Student: How does a binder grip a surface that mixes acidic and basic side chains with small greasy patches, when every charge it buries has to give up water? That is the problem on this target, a MarR family winged helix-turn-helix transcriptional regulator from Actinomycetes.

The target sequence: MGKSTDGRPGVVAGLVRSAFLVNSVYAESGRVLGLTPQQGQLLCVLMGQPYGMTELGTVLGLAKSRLTGLVDRTAQRGLVRREPDPEDRRAIRVALT

The starting nanobody: QVQLVESGGGLVQAGGSLRLSCAASGITFSTSRMAWYRQDPGKQRALVARINHDGYITYDDSVKGRFTISRDNAKNTVHLQMNSLKPEDTAVYYCNARDIYLGANYWGQGTQVTVSS

The predicted pose of the binder on its target:
């Protein structure tokens, strides 16, 4: 749970509480659907657009090795796929199926 | 107000060089992917060079070894050094920015590059 700074408790505390509530919703929804919270975050980000692996790691705050595992596990569920980047044949992007 | 302002285009003889510049304002430059695209009349814009927020660079095969993209996060600028120019490089060149968190794409108005033989 967050706490306020400099005597303005509503703004900082409200932002921290909102983040906690959003994460709790992801965790509960993921349990019902058999997905981890990180898988839910991955799917949510990809609903906006496909991402290259490096960009996706930045957006999700994950090191490359953890991202690779997350993408692999989510792809095993049939929910995402790796595909060639149309603008760079040597690069891979991740997209919803 | 997002603005991307290209400069440095013009007429040059084959084998010559040009340096394109793009000044960006109204975006968070450090988290933006920057790119140069070019467009021939009647065709879709095609990637020339891309530089990600983390510095990873992609070139179209037709320009590798001849063009160099760079970015200066302190000045909010991206550049395209174009060497060994060929007539087939003639096109309108567009600066593009995409914020990786927001996904928003922004385009400049374009600058004409003409390479005479």
């Amino acid at each position: 749970m967050g706490k306020s700074t400099d005597g303005r408790p509503g703004v900082v505390a409200g932002l921290v509480r909102s983040a906690f509530l959003v994460n709790s919703v992801y965790a509960e929804s993921g349990r019902v659907l058999g997905l981890t919270p990180q898988q839910g975050q991955l799917l949510c980000v990809l609903m906006g657009q496909p991402y290259g692996m490096t960009e996706l790691g930045t957006v999700l705050g994950l090191a490359k090795s953890r991202l690779t595992g997350l993408v692999d596990r989510t792809a095993q569920r049939g929910l995402v796929r790796r595909e060639p980047d149309p603008e760079d044949r040597r690069a891979i992007r991740v997209a919803l199926t | 107000q997002v603005q991307l302002v290209e400069s440095g285009g013009g007429l040059v003889q084959a084998g010559g060089s040009l340096r394109l510049s793009c000044a960006a304002s109204g975006i968070t430059f450090s988290t933006s992917r920057m790119a140069w695209y070019r467009q021939d009349p009647g065709k879709q814009r095609a990637l020339v060079a891309r530089i990600n927020h983390d510095g990873y660079i992609t070139y179209d095969d037709s320009v590798k070894g001849r063009f160099t993209i760079s970015r200066d996060n302190a000045k909010n600028t991206v550049h395209l050094q174009m060497n060994s120019l060929k007539p087939e490089d003639t096109a309108v060149y567009y600066c593009n920015a995409r914020d990786i968190y927001l996904g928003a794409n922004y385009w400049g108005q374009g600058t004409q590059v003409t390479v005479s033989s």

Tutor: Bear in mind that every structure and outcome here is computed, with no assay behind it. Residues are numbered sequentially along each chain, not by an antibody scheme. The starting nanobody has no reliable predicted placement on the target, so we begin without known contacts.

Student: The first swap is R98K, in the binder's CDR3. How does it fare against the start?

Tutor: It is predicted to fare worse, and it finds no dependable pose either. Lysine keeps the charge but offers fewer hydrogen-bonding groups than arginine, though nothing shows whether that matters here.

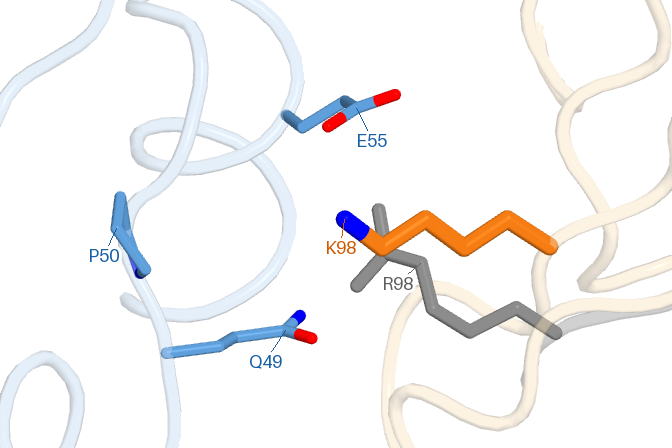
R98K is shown near target Gln49, Pro50 and Glu55, with the old side chain gray, the new one orange and the target's residues blue. Each close-up shows one of several predicted models, with close polar atoms joined by dashes; the description keeps to bonds found in a majority of the models.

Student: Does T58Y, in CDR2, enhance affinity?

Tutor: No, predicted affinity is diminished. A large aromatic ring replaces a small hydroxyl side chain, but the placement stays uncertain, so contacts can't explain the drop.

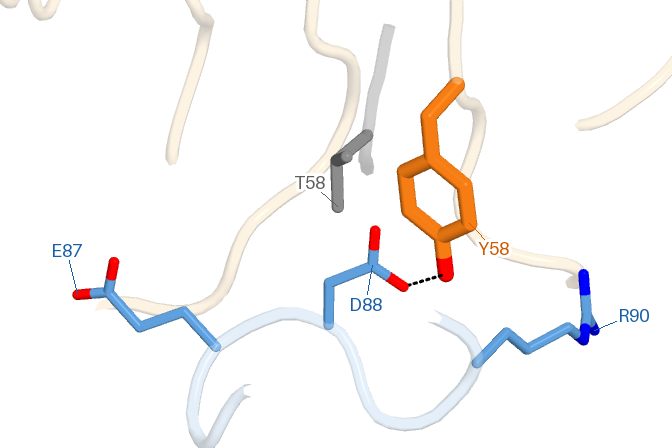
T58Y is shown near target Glu87, Asp88 and Arg90.

Student: How would Y101I, in CDR3, change the interaction?

Tutor: It is expected to weaken it. Isoleucine stays hydrophobic while giving up the ring and hydroxyl. Again there is no trustworthy complex to inspect.

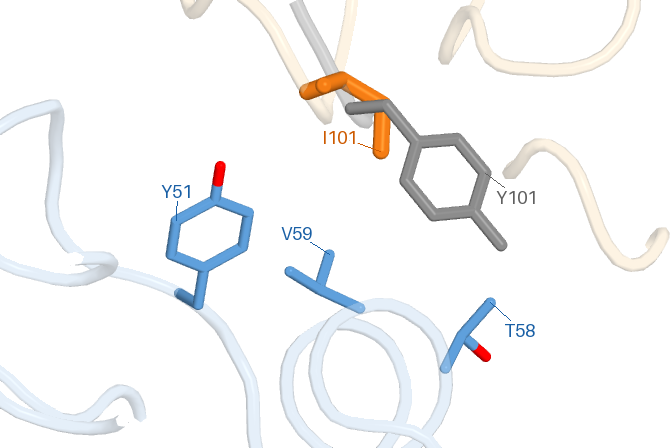
Y101I is shown near target Tyr51, Thr58 and Val59.

Student: Would ordering H53F with Y101R, one swap in CDR2 and one in CDR3, give me a better binder?

Tutor: A worse one, by the prediction. One position loses its polar ring nitrogens and the other gains a charge. The mutant doesn't settle on the target, and neither swap can be singled out.

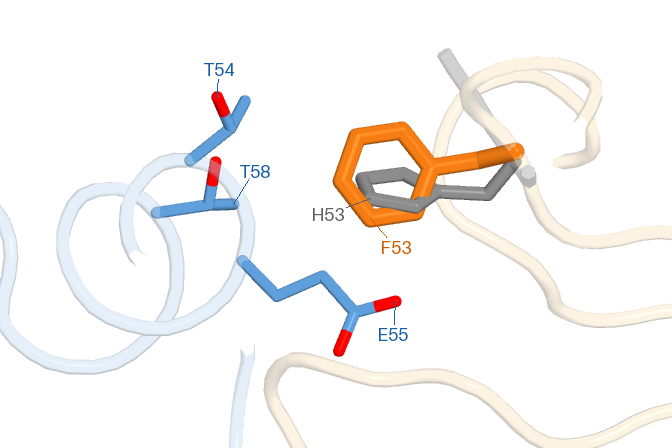
H53F is shown near target Thr54, Glu55 and Thr58.

Student: Take D54N in CDR2 with R98K and I100M in CDR3. What is the predicted consequence?

Tutor: Decline. The swaps look conservative, although D54N removes a negative charge. The pose is still unresolved, and the start remains the running best.

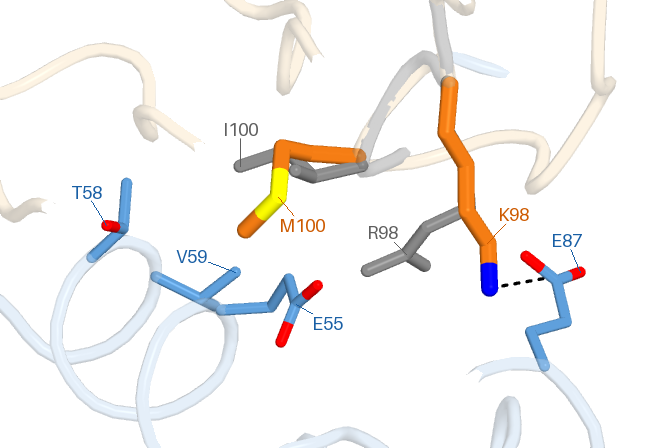
I100M and R98K are shown near target Glu55, Thr58, Val59 and Glu87, with the old binder overlaid on the new pose.

Student: Is T31S in CDR1, paired with G103A in CDR3, harmful or helpful?

Tutor: Helpful, the prediction suggests, and this becomes the running best. A defined complex now emerges. Binder Ala103 rests against target Gln49, while binder Ser31 makes no consistent contact. The added methyl may supply some packing and stiffen CDR3, but the swaps come together, so the credit is shared.

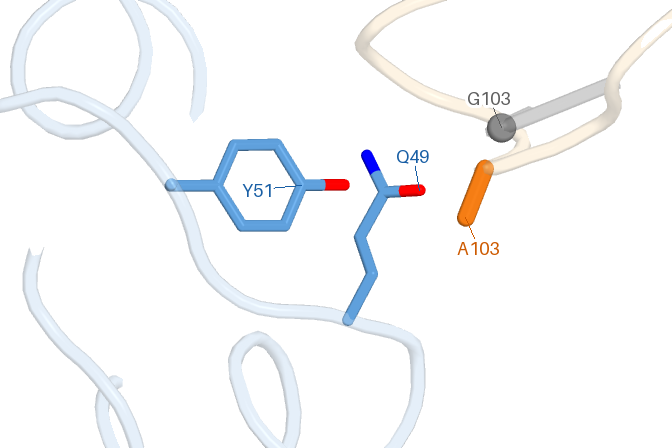
G103A is shown near target Gln49 and Tyr51.

Student: In that design, binder Tyr56 in CDR2 hydrogen-bonds to target Asp88. How does Y56K fare against the running best?

Tutor: It fares worse in the prediction, and the pose becomes uncertain. Lysine beside aspartate sounds attractive, but a flexible amine may be a poor substitute for a hydroxyl held in place by a ring.

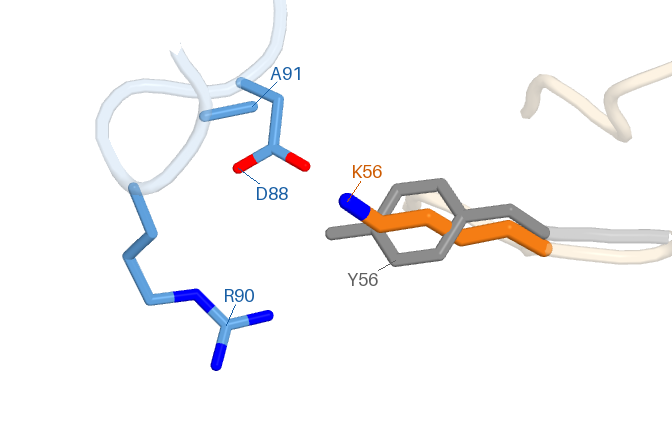
Y56K is shown near target Asp88, Arg90 and Ala91.

Student: Binder Arg98 hydrogen-bonds to and lies against target Gln49, and forms a salt bridge with target Glu55. Binder Tyr101 touches target Val59, and binder Ala103 touches Gln49. Does combining R98L, Y101D and A103G enhance affinity?

Tutor: No, predicted affinity is greatly diminished, with no reliable pose left. Leucine's side chain can't hydrogen-bond, aspartate puts a charge where a ring met valine, and glycine removes the methyl. Any of these could contribute.

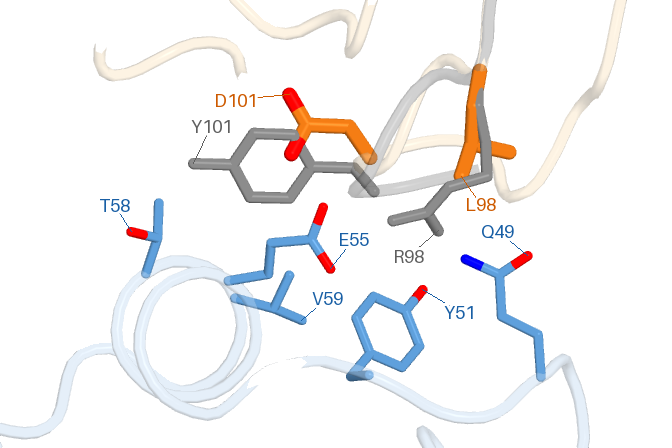
R98L and Y101D are shown near target Gln49, Tyr51, Glu55, Thr58 and Val59, overlaid on the earlier design's pose.

Student: Binder Ile100 makes a backbone hydrogen bond to target Tyr51 and nestles against target Glu55, Thr58 and Val59. How would I100V change the interaction?

Tutor: It is predicted to weaken it sharply, and the complex loses its definition. Valine is only one carbon smaller and could in principle keep the backbone bond. That suggests the side chain must reach far enough to fill this patch.

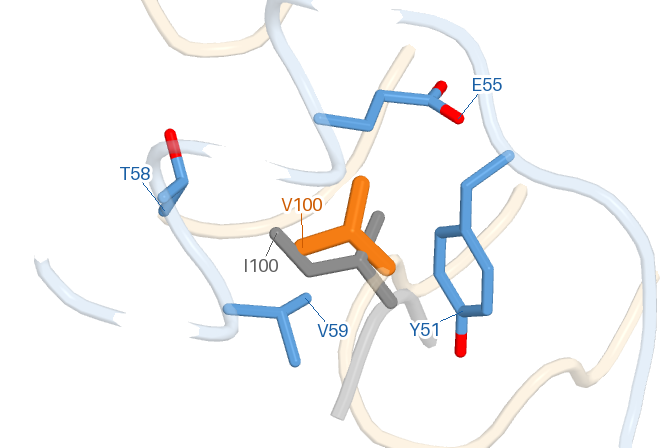
I100V is shown near target Tyr51, Glu55, Thr58 and Val59.

Student: Would ordering Y56R with N105Y give me a better binder? Tyr56 has its hydrogen bond to target Asp88, and binder Asn105 in CDR3 has no lasting contact.

Tutor: No, a much worse one is predicted, without a credible placement. Arginine might not fit these surroundings, or the new tyrosine might disturb CDR3. This mutant can't separate the two.

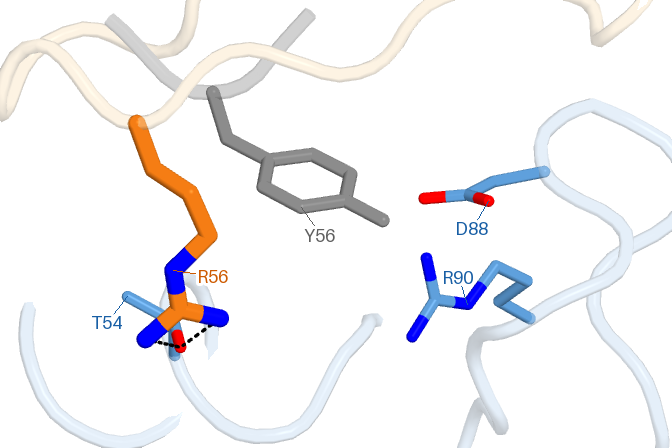
Y56R is shown near target Thr54, Asp88 and Arg90.

Student: Now R98N alone, replacing the arginine that engages target Gln49 and Glu55. What is the predicted consequence?

Tutor: Improvement. It is a large one, and this becomes the running best. Binder Asn98 keeps a hydrogen bond to Gln49, giving up the packing there and the salt bridge, while binder Ala103 now also meets target Gly48. A compact, neutral amide may let the loop sit closer and avoid the cost of burying a charge. That would fit the earlier R98K result, since lysine is still long and charged.

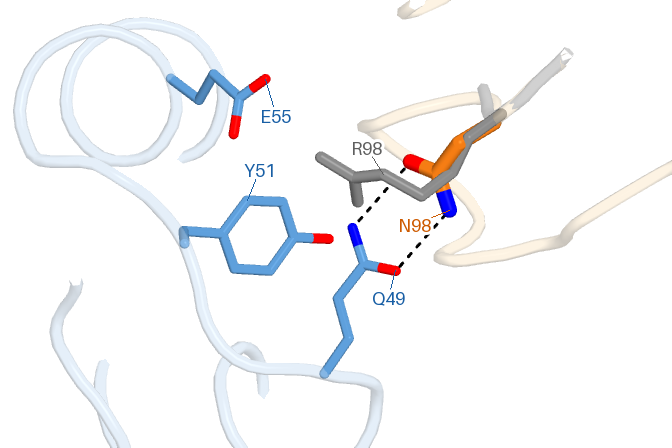
R98N is shown near target Gln49, Tyr51 and Glu55.

Student: Next come Y56R, T58V and I100L together. Binder Tyr56 and Thr58 both hydrogen-bond to target Asp88, and that threonine also presses against it. Ile100 has its backbone bond to target Tyr51 and contacts target Glu55, Thr58 and Val59. Harmful or helpful?

Tutor: Helpful, according to the prediction, so all three carry forward. Binder Arg56 forms a salt bridge with Asp88, and binder Val58 keeps the packing there without the hydrogen bond. Leu100 retains the backbone bond and now leans on Tyr51 and Glu55.

Elsewhere, binder His53 gains contact with target Thr54, binder Tyr37 stops packing against target Glu87, and binder Lys64 no longer sits near the like charge of target Arg90. The salt bridge may help, but no swap is isolated. Y56R was also in a much poorer mutant, so its value may depend on its companions.

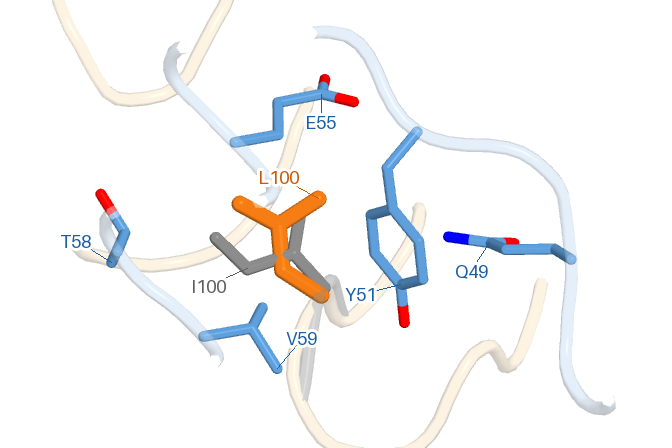
I100L is shown near target Gln49, Tyr51, Glu55, Thr58 and Val59.

Student: Binder Asn52 in CDR2 only grazes target Glu55, Arg56 pairs with target Asp88, and Leu100 sits against target Tyr51 and Glu55. How does a mutant with N52R, R56K and L100F fare?

Tutor: It is predicted to fare far worse, and its position on the target becomes unclear. Arginine and phenylalanine add bulk that may not fit, while lysine lacks the broad, flat group with which arginine can grip a carboxylate. The blame can't be divided.

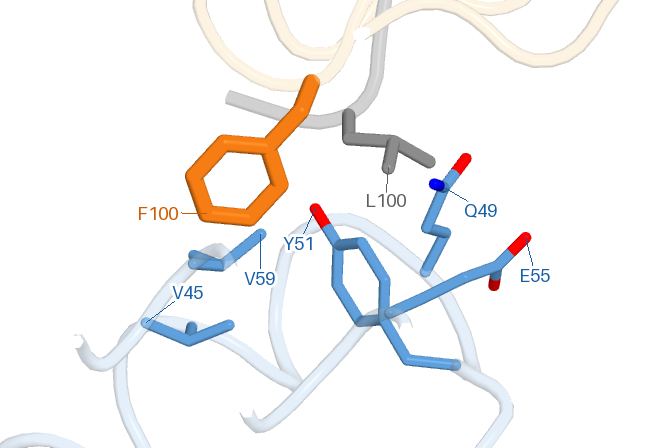
L100F is shown near target Val45, Gln49, Tyr51, Glu55 and Val59, overlaid on the earlier design's pose.

Student: Binder His53 lies along target Thr54, Glu55 and Thr58, hydrogen-bonding to the last, while binder Arg56 and Val58 engage target Asp88. Does H53P with R56Y and V58T enhance affinity?

Tutor: No, computed affinity falls steeply, and no convincing pose survives. Two swaps restore residues that earlier complexes accommodated, which casts suspicion on proline: it removes the imidazole and constrains the CDR2 backbone. Still, the reversions also give up the salt bridge, so proline isn't proven responsible.

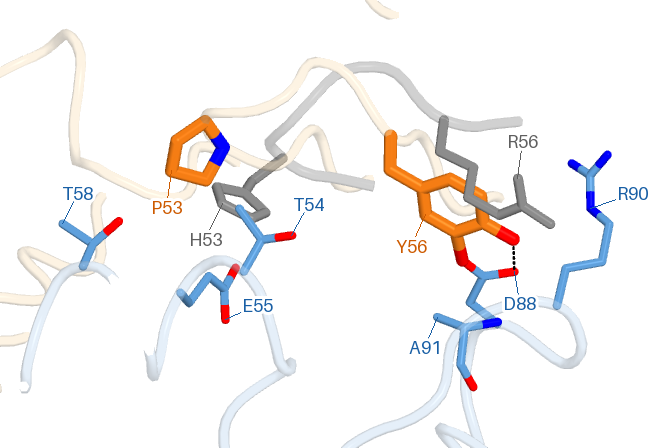
R56Y and H53P are shown near target Thr54, Glu55, Thr58, Asp88, Arg90 and Ala91.

Student: How would N52K alone change the interaction, given that Asn52 just brushes target Glu55?

Tutor: It is predicted to weaken it, even though binder Lys52 lies against Glu55 and forms a salt bridge with it. The contacts alone don't explain that. Binder Arg33 already pairs with Glu55 in the running best, so a second positive charge may not repay the cost of shedding its water.

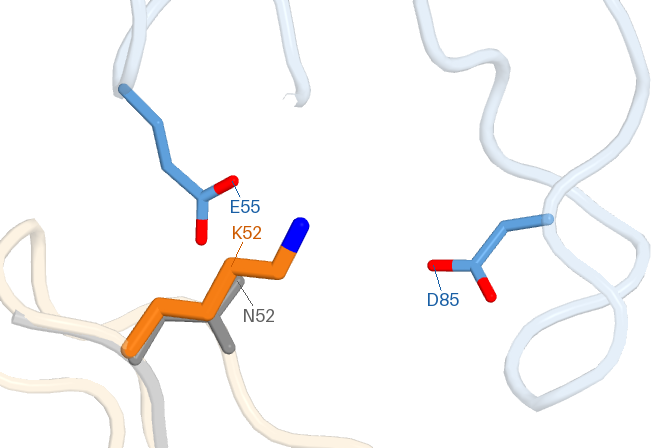
N52K is shown near target Glu55 and Asp85.

Student: Would ordering L100W give me a better binder? Leu100 has the backbone bond to target Tyr51 and fits against both that residue and Glu55.

Tutor: No, the prediction is a far worse binder with no dependable pose. The indole is probably too large. Taken with the valine result, this suggests a space with a narrow tolerance for size.

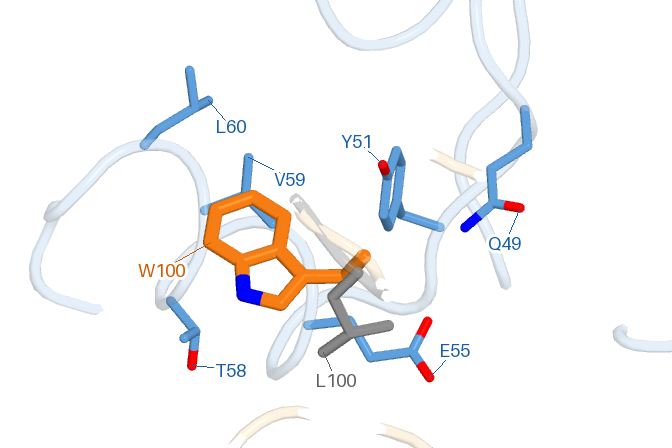
L100W is shown near target Gln49, Tyr51, Glu55, Thr58, Val59 and Leu60, overlaid on the earlier design's pose.

Student: Which design is best overall?

Tutor: The one carrying T31S, Y56R, T58V, R98N, I100L and G103A. It is predicted to bind far better than the start, with a well-defined interface.

Its sequence: QVQLVESGGGLVQAGGSLRLSCAASGITFSSSRMAWYRQDPGKQRALVARINHDGRIVYDDSVKGRFTISRDNAKNTVHLQMNSLKPEDTAVYYCNANDLYLAANYWGQGTQVTVSS

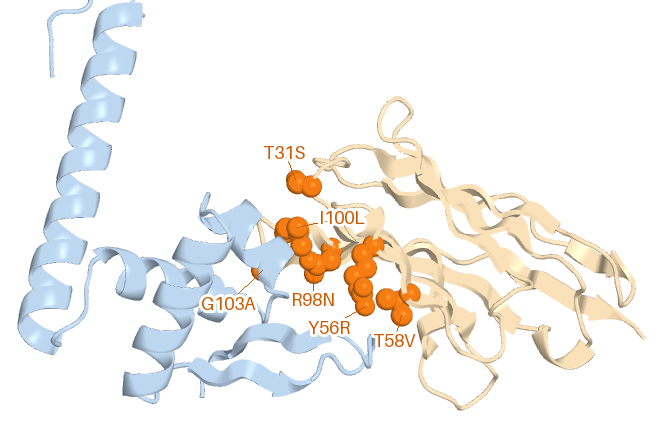
The whole final complex is shown with the target pale blue, the binder pale orange and the side chains that differ from the start as orange spheres.

Student: So what does this target want from a binder?

Tutor: The predictions favor a closely fitted CDR3 over the target's stretch from Gly48 to Val59. On the binder, that means a compact amide at 98 for Gln49, a medium aliphatic side chain at 100 with its backbone bonded to Tyr51, tyrosine at 101 against Val59, and alanine at 103 against Gly48 and Gln49. Along the target's helix, binder His53 meets Thr54, Glu55 and Thr58, binder Asp54 touches Thr54, and binder Arg33 pairs with Glu55.

At the target's charged loop, they favor binder Arg56 and Val58 on Asp88, a pairing supported only in combination with Leu100. Binder Arg50 bridges to Asp85 and Glu87. The framework joins in, with Tyr37 hydrogen-bonding to Glu87, Leu47 resting on it and Asp61 pairing with target Arg89, although binder Lys64 sits near that same positive charge. None of these framework residues is varied here, nor are Arg33 and Arg50.

The predictions argue against valine or tryptophan at binder position 100 and lysine at 52, 56 or 98, and less directly against proline at 53. Above all, they favor fit over extra charge pairs: removing one salt bridge to Glu55 comes with a large predicted gain, and adding another comes with a loss.